User: What is the target, and where does the binder sit?

Reply: It is a DUF930 domain-containing protein from Acetobacteraceae, possibly just one domain. The site combines a helical surface, including Glu51, Ala55, Trp63 and Arg75, with a strand running through Arg87, Phe88 and Phe89 toward a loop at Asp92.

User: The target sequence is: MKIDDYLLAGSFLLCLALSGTANAGAHKETGLSPAEQKLISRQIASIRDPEERNAVATQGTAWLMTTYLCQSAARRALVRLGSSSSRFFLQDDKPESQRVINASLIQGRGQYQTKTNPIEWVTFTWECHLDPSTGKVRKFDVKTKNPVRTFP

The starting binder, 83 residues long, is: RLRLFFRLDGYTVEIIEVDPDDDGGDRRFFVFFRNDDDDDGDRFRSFTLFFDDDDADDEEIEEELRDFARHLLDLLDDLDDDD

Folding the sequences together gives this model.
């Protein structure tokens, strides 16, 4: 178990169970703002399934910000680029695939699936621009290495 | 809620269906790979499937998820060069 993953999980649970102090279990000296940490913590606290909760508790900051702050904005951005596919993911295969620049900016790579035959996965790069005071996405930019293809 | 657990090319794969962050009817899945060697092999991915309401049944989705796991495994083996 990685030290960061253990500390994140332990701090969250202890904060909920023991003291209720707002800053004890959620405070981390990373690129996260307090508002961003609060949103992520609320999402994690709402997980009912113990296996899902345990799996999330072992994830690093980049994955948590990508998954709980940015991912829903990615769908809208892909639709605006003309993607007809409802299947996508933001990559987490290596550290540079999700890079926390600061509390206002995360950069990464992702793929969406075409509705062609055969099915293809199209790679893209993305930038998630956050408002650190609220934790909400200001904009989500997508760029493809290859030209975006329009599919029926 | 779907859960899949199977072996693929030296990895143990677990796929769990999770709640979406809004109630838009989309289905969302987390896919986890555990390397059987288990030294630095804890890799986790999230995969979001967006279905326009009720089109695929669970059997079709399970087959898609297995195909997706093979795709993700190619990413784990692929070295990306930062030029």

How are mutants judged?

Reply: Each is compared with the template, the best design so far, and only improvements carry forward. All structures and binding effects here, however plausible, are computed rather than measured.

User: Is F32N+F51W harmful or helpful?

Reply: Neither, the predictions suggest. Binder Phe32 only grazes target Ala55 and Gln59, so asparagine probably has little to lose. Binder Trp51 lies against target Arg87 just as phenylalanine does.

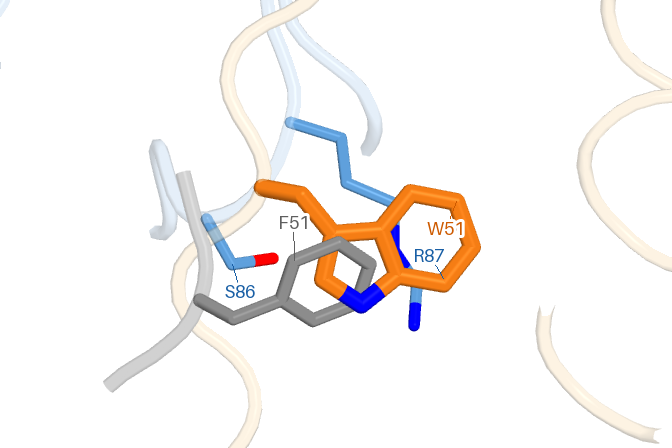
F51W near target Ser86 and Arg87, with the old binder overlaid on the new pose, the old side chain gray, the new orange and target residues blue. The close-ups each come from a single predicted structure, whose polar contacts are dashed; the text goes by what most predictions agree on, which may be fewer bonds.

User: Does F32Y+L79K make this a weaker binder?

Reply: Yes, it is predicted to be weaker. Binder Tyr32 settles against target Ala55, but Lys79 gives up leucine's faint contact with target Lys94. Repulsion between the lysines is possible, though neither mutation is isolated.

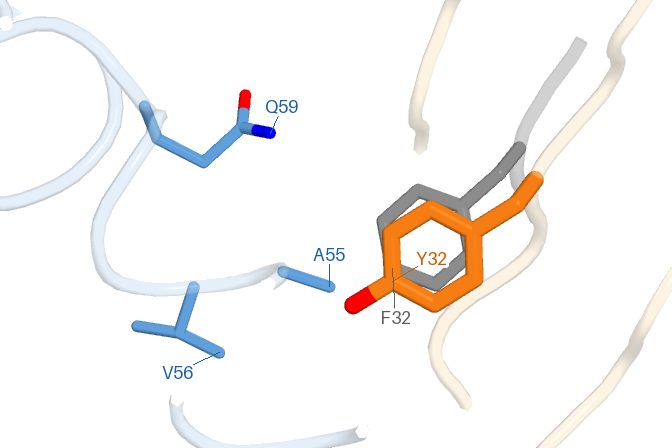
F32Y beside target Ala55, Val56 and Gln59.

User: Could F50K+L72E cost the binder some grip?

Reply: Yes, the predicted grip loosens drastically, leaving no reliable pose. In the template, binder Phe50 rests on target Arg75, Ser86 and Phe88, and binder Leu72 on target Phe89. Both nonpolar contacts probably tolerate charge poorly.

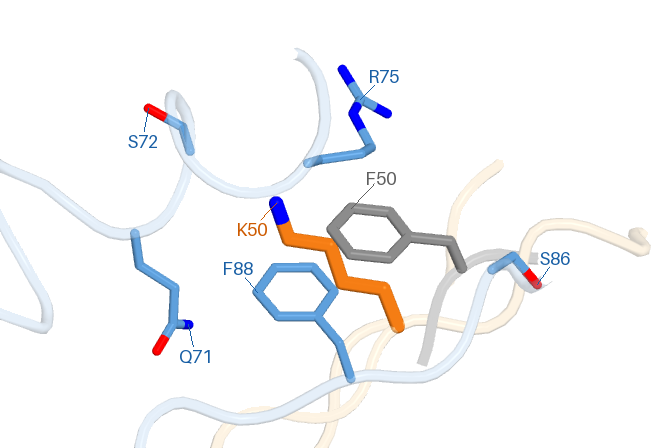
F50K overlaid on the template's pose, near target Arg75, Ser86 and Phe88.

User: After I16F+D21L+F44A, does binding go down?

Reply: No, predicted binding goes up, and this becomes the template. On the binder's second strand, Phe16 extends isoleucine's contact with target Glu52 to Glu51 and Ala55. Binder Leu21 spreads across target Gln71, Ser72 and Arg75, where aspartate rests only on Ser72. Binder Ala44 trades ring packing on target Gln59 for a backbone hydrogen bond. Broader coverage of the helices may explain the joint gain.

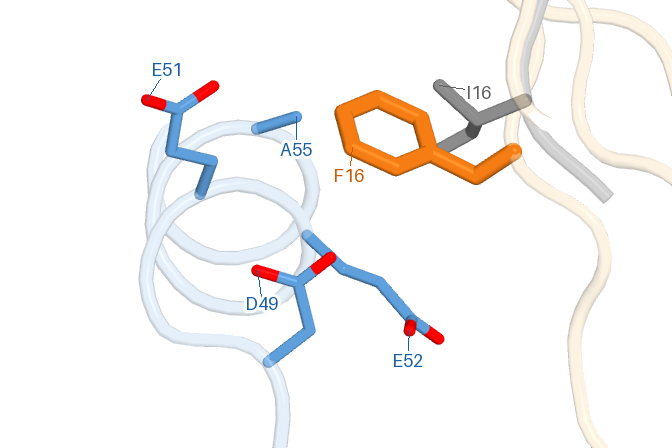
I16F beside target Glu51, Glu52 and Ala55.

User: Would E14K+F30Q+R43Q bind better or worse than the template?

Reply: Worse, as modelled. Binder Lys14 turns a like-charge pairing with target Glu51 into a salt bridge. However, binder Phe30 covers target Val56, Trp63, Thr67 and Tyr68, while glutamine keeps only Trp63. Binder Gln43 also loses arginine's links to target Gln59 and Asp92. These losses seem to outweigh the new bridge.

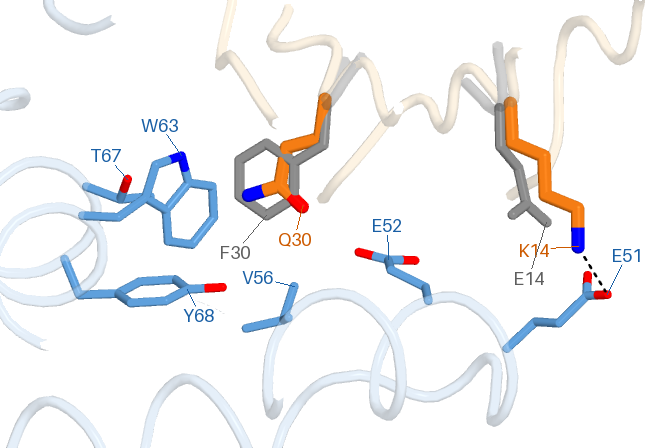
F30Q and E14K near target Glu51, Val56, Trp63 and Tyr68.

User: Is D26Q+F32W+S46I harmful or helpful?

Reply: Harmful, by prediction. Binder Gln26 reduces a salt bridge with target Arg75 to a hydrogen bond and packing, and binder Trp32 loses target Gln59. On the binder's fourth strand, Ile46 adds packing but drops serine's backbone bond to target Asp92, perhaps because it is too bulky.

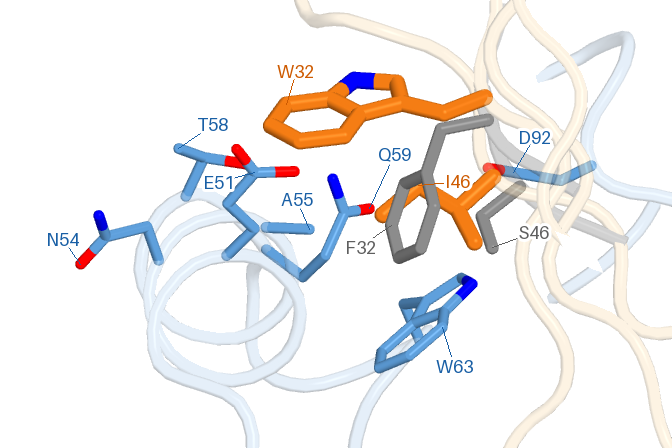
S46I and F32W near target Ala55, Gln59, Trp63 and Asp92.

User: Does F32Y+A44Y+S46L weaken binding?

Reply: Yes, it is computed to be weaker, and the pose shifts. Binder Tyr32 hydrogen-bonds to the backbone of target Ala55, but binder Tyr44 loses the bond to target Gln59. Binder Leu46 forfeits the backbone bonds to target Trp63 and Asp92, again suggesting crowding.

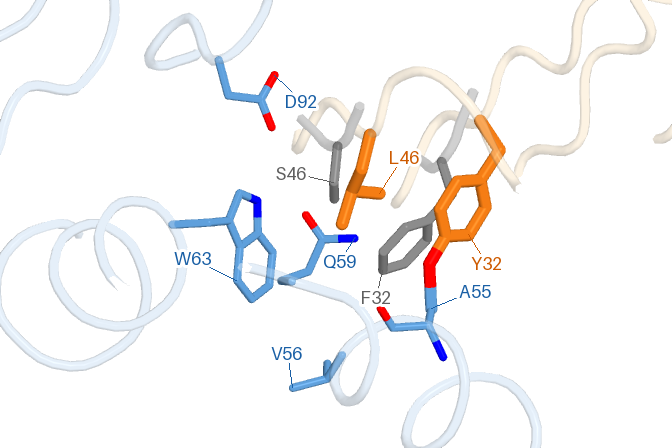
S46L and F32Y near target Ala55, Gln59, Trp63 and Asp92.

User: Could F50H+L79A+D82E loosen the grip?

Reply: No, the predicted grip tightens, making this the template. Binder His50 keeps a ring against target Arg75 and Phe88 and gains backbone pairing with Phe88. On the binder's helix, Ala79 touches target Asp93 as well as Lys94. Binder Glu82 forms a salt bridge with that lysine, which the shorter aspartate does not. Any of these could contribute.

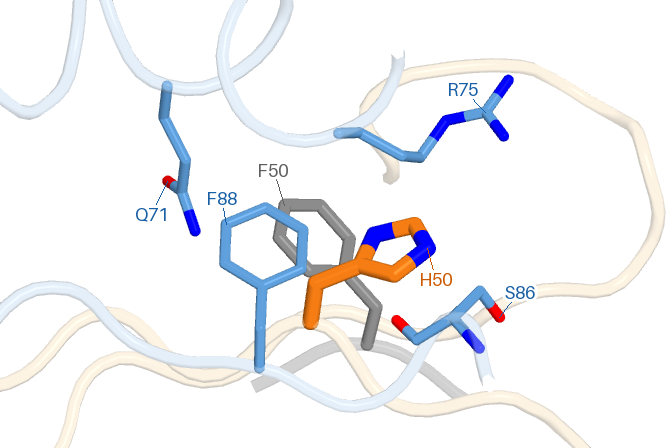
F50H beside target Gln71, Arg75 and Phe88.

User: Does binding drop with E14G+F30D+F47I?

Reply: Yes, predicted binding drops, and the pose moves. Binder Gly14 removes a negative charge near target Glu51, but binder Asp30 puts one near target Glu52 and loses most of phenylalanine's packing. Binder Phe47 lies along target Phe89, Gln91, Asp92 and Asp93, whereas isoleucine only brushes the surface.

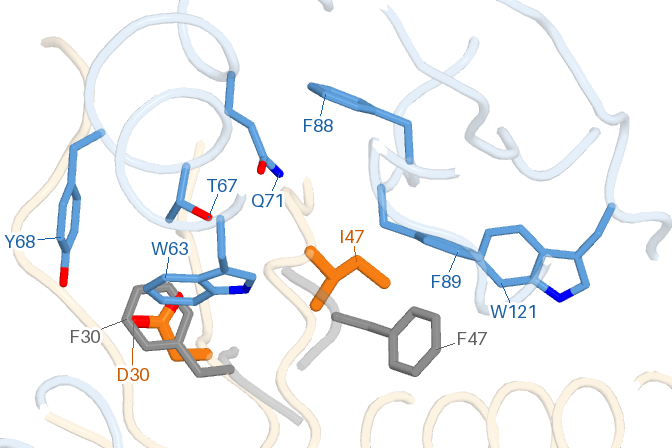
F30D and F47I near target Trp63, Tyr68, Phe88 and Phe89.

User: How would F32S+F47V compare with the template?

Reply: It is expected to bind worse. Binder Ser32 loses the ring's contacts with target Ala55, Val56 and Gln59. Binder Val47 keeps target Phe89 and Asp92 but misses Gln91 and Asp93. Both replacements look too small for this pose.

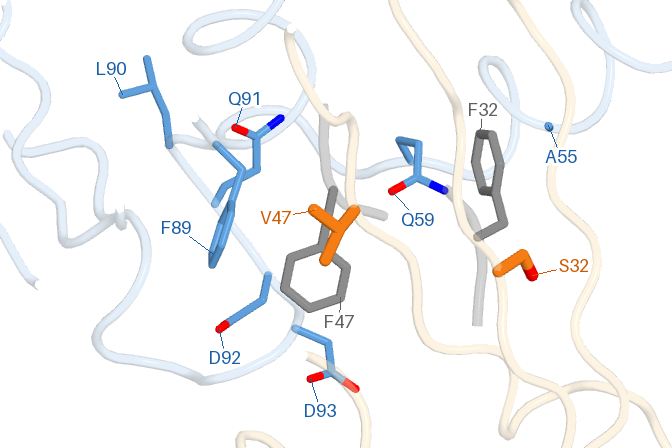
F47V and F32S near target Ala55, Gln59, Phe89 and Asp92.

User: Does S46G+F68L harm or help?

Reply: It helps, in the predictions, and becomes the template. Binder Gly46 sheds serine's side chain yet keeps the backbone bonds to target Trp63 and Asp92. Binder Leu68 touches target Phe89 and Trp121, as phenylalanine does. Smaller residues may seat more closely, but the contacts alone don't explain the gain.

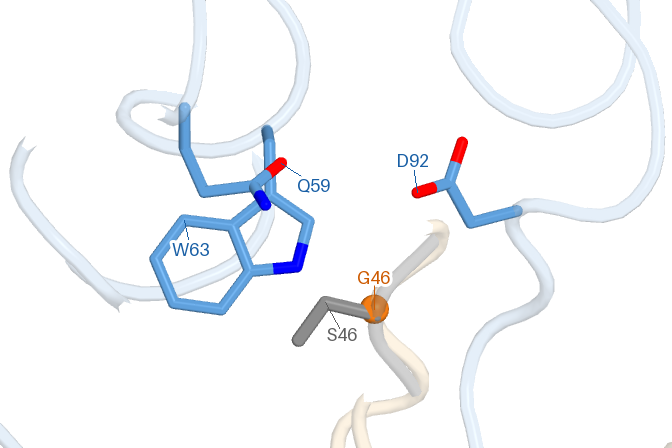
S46G beside target Gln59, Trp63 and Asp92.

User: Is F32K+F51K a weaker binder?

Reply: Yes, far weaker as predicted. Binder Lys32 abandons the ring's contacts with target Ala55, Gln59 and Trp63. Binder Lys51 puts positive charge beside target Arg87, which probably repels it while accepting phenylalanine or tryptophan.

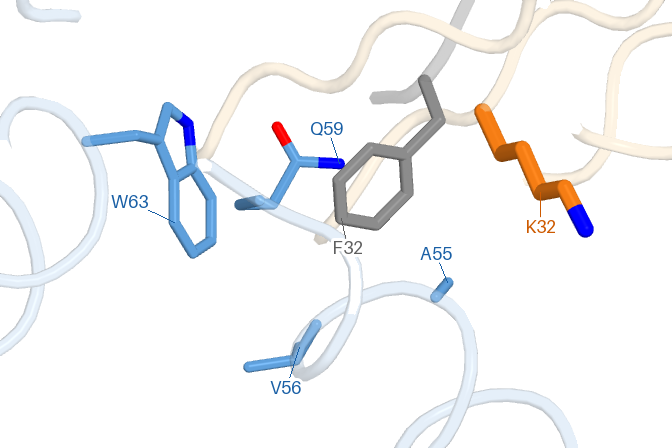
F32K near target Ala55, Gln59 and Trp63.

User: Could R3K+R28F+I61V cost some grip?

Reply: Yes, the modelled grip loosens greatly. Binder Lys3 keeps arginine's salt bridges to target Asp49 and Glu51, and binder Val61 loses only a faint touch on target Arg87. Binder Phe28 cannot make arginine's hydrogen bonds to target Thr67 and Gln71. Binder Phe29 also replaces Phe30 against target Val56, suggesting that their strand slips.

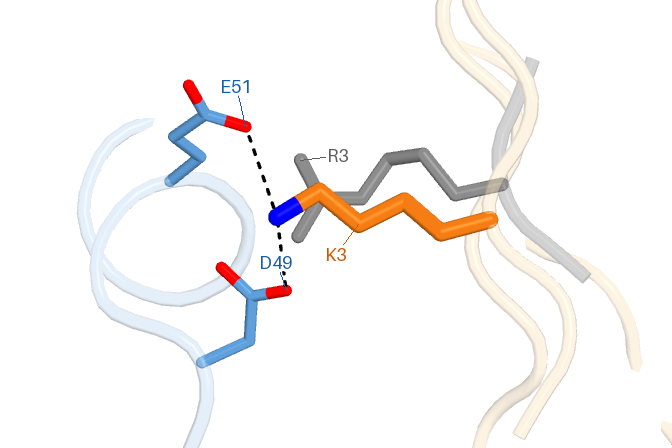
R3K beside target Asp49 and Glu51.

User: With F30L+L49H+D54Y, does binding fall?

Reply: Yes, predicted binding falls sharply. Binder Leu30 retains only target Trp63, so nonpolar character alone seems unable to replace the ring. Binder His49 merely skims target Phe89, where leucine packs, and binder Tyr54 loses aspartate's salt bridge to target Arg87.

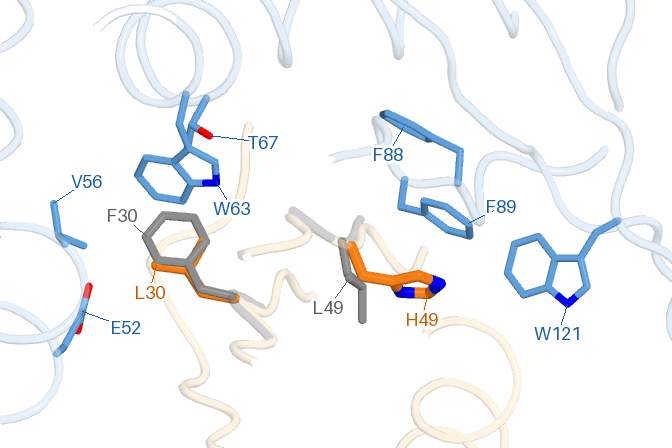
F30L and L49H near target Val56, Trp63, Phe88 and Phe89.

User: Would R28L+D54Y+H71R bind better or worse?

Reply: Worse than the template, as computed. Binder Leu28 loses the hydrogen bonds to target Thr67 and Gln71, and binder Phe29 again moves onto the target. Binder Tyr54 cannot bridge to target Arg87. Binder Arg71 preserves histidine's contacts with target Gln111 and Trp121, but not Phe89.

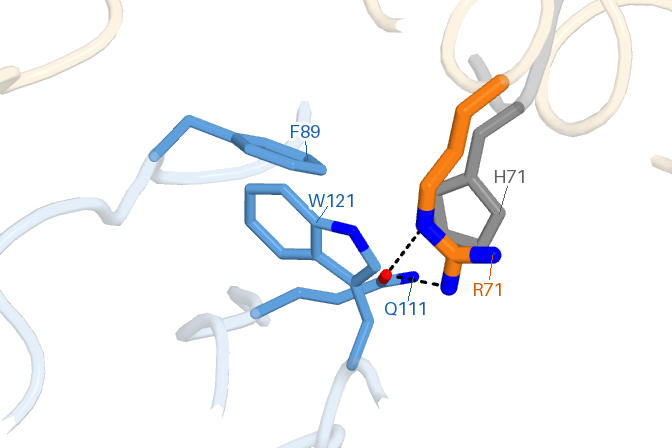
H71R beside target Phe89, Gln111 and Trp121.

User: Is R43A+H50E harmful or helpful?

Reply: Very harmful, the predictions indicate. Binder Ala43 touches target Thr58 but loses arginine's links to target Gln59 and Asp92. Binder Glu50 gains a salt bridge to target Arg75 while losing both packing and backbone pairing with target Phe88. A ring may matter more here than a matching charge.

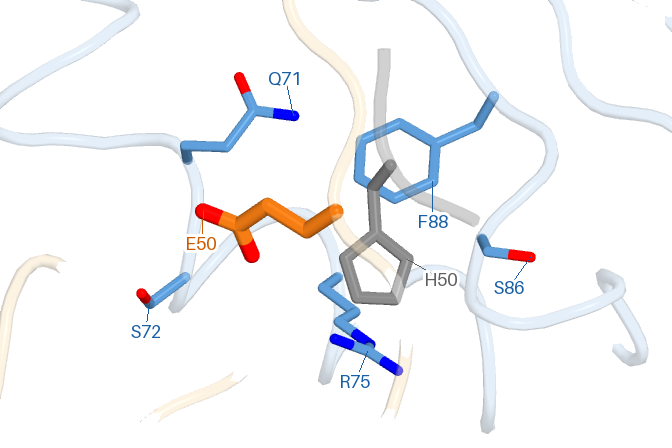
H50E near target Gln71, Arg75 and Phe88.

User: Does F32L+L68Y+L72V make binding weaker?

Reply: Yes, weaker in the model. Binder Leu32 keeps target Ala55 but loses Gln59 and Trp63. Binder Tyr68 and Val72 retain their predecessors' partners around target Phe89, so the contacts reveal little about their share.

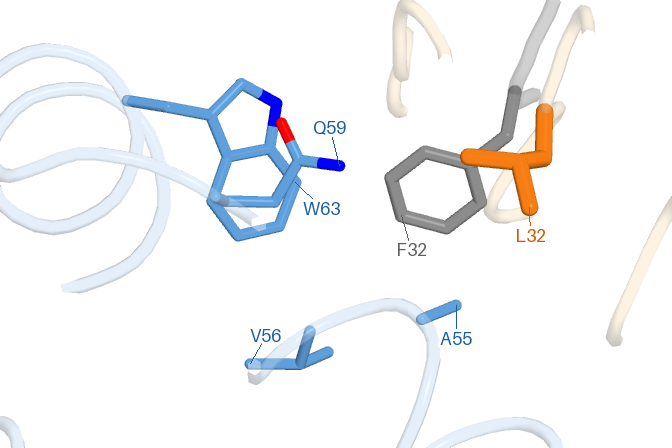
F32L near target Ala55, Gln59 and Trp63.

User: Could R3V+G46K+T48I weaken the grip?

Reply: Yes, the predicted grip loosens severely. Binder Val3 loses the salt bridges to target Asp49 and Glu51. Binder Lys46 adds packing but loses glycine's backbone bond to target Trp63. Binder Ile48 likewise packs, without threonine's backbone bonds to target Gln71 and Leu90. Bulk may keep this strand from seating.

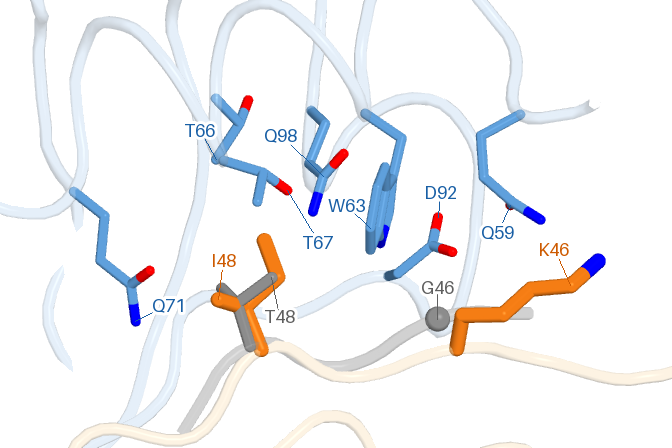
T48I and G46K near target Trp63, Thr67, Gln71 and Asp92.

User: After R3K+R45Q, does binding decline?

Reply: Yes, predicted binding declines. Binder Lys3 again keeps its salt bridges, though not the packing on target Glu51. Binder Gln45 rests on target Lys94 and loses arginine's hydrogen bonds to the backbone of target Asp92 and Asp93. Neighboring binder Arg43 also lets go of target Asp92.

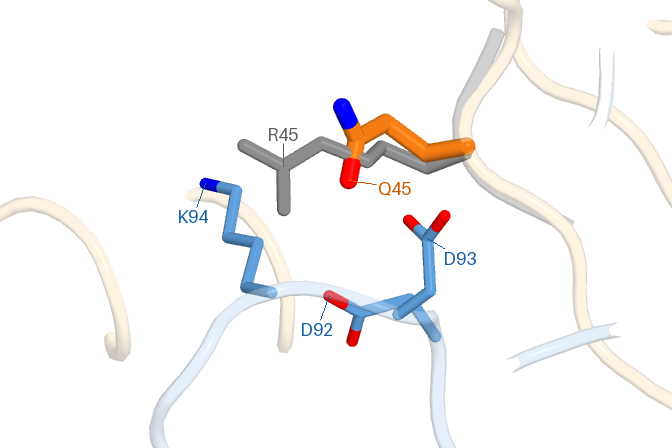
R45Q near target Asp92, Asp93 and Lys94.

User: Which design is best overall?

Reply: The one carrying I16F+D21L+F44A+S46G+F50H+F68L+L79A+D82E. It is predicted to bind far better than the start, with a confidently modelled interface.

Its sequence is: RLRLFFRLDGYTVEIFEVDPLDDGGDRRFFVFFRNDDDDDGDRARGFTLHFDDDDADDEEIEEELRDLARHLLDLLDDADDED

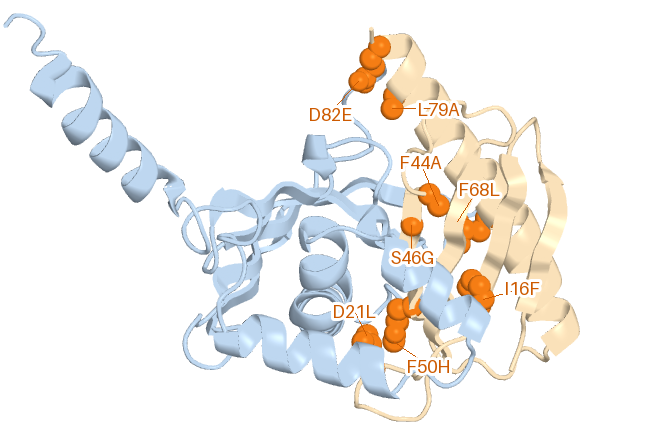
The final complex, with the target pale blue, the binder pale orange and side chains that differ from the start as orange spheres.

User: What does this target want from a binder?

Reply: These are inferences, since every mutant combines mutations. The predictions favor a binder strand whose backbone hydrogen-bonds to target Phe88, Leu90 and Asp92. Along it, they favor binder Gly46 and Thr48, with rings at 47, 50 and 51.

Against the target's helices, they favor phenylalanine at binder positions 16, 30 and 32, with Leu21 alongside. Target Phe89 and Trp121 suit a patch of binder leucines at 49, 68 and 72, plus His71.

Around this core, they favor binder Arg3 by target Asp49 and Glu51, binder Arg28 by target Gln71, and binder Arg43 and Arg45 by target Asp92. Acidic binder residues Asp54 and Glu82 complement target Arg87 and Lys94.

They disfavor bulk at binder position 46, smaller side chains at 30 and 47, charge in place of nonpolar packing, and new salt bridges gained at the cost of ring contacts or backbone pairing.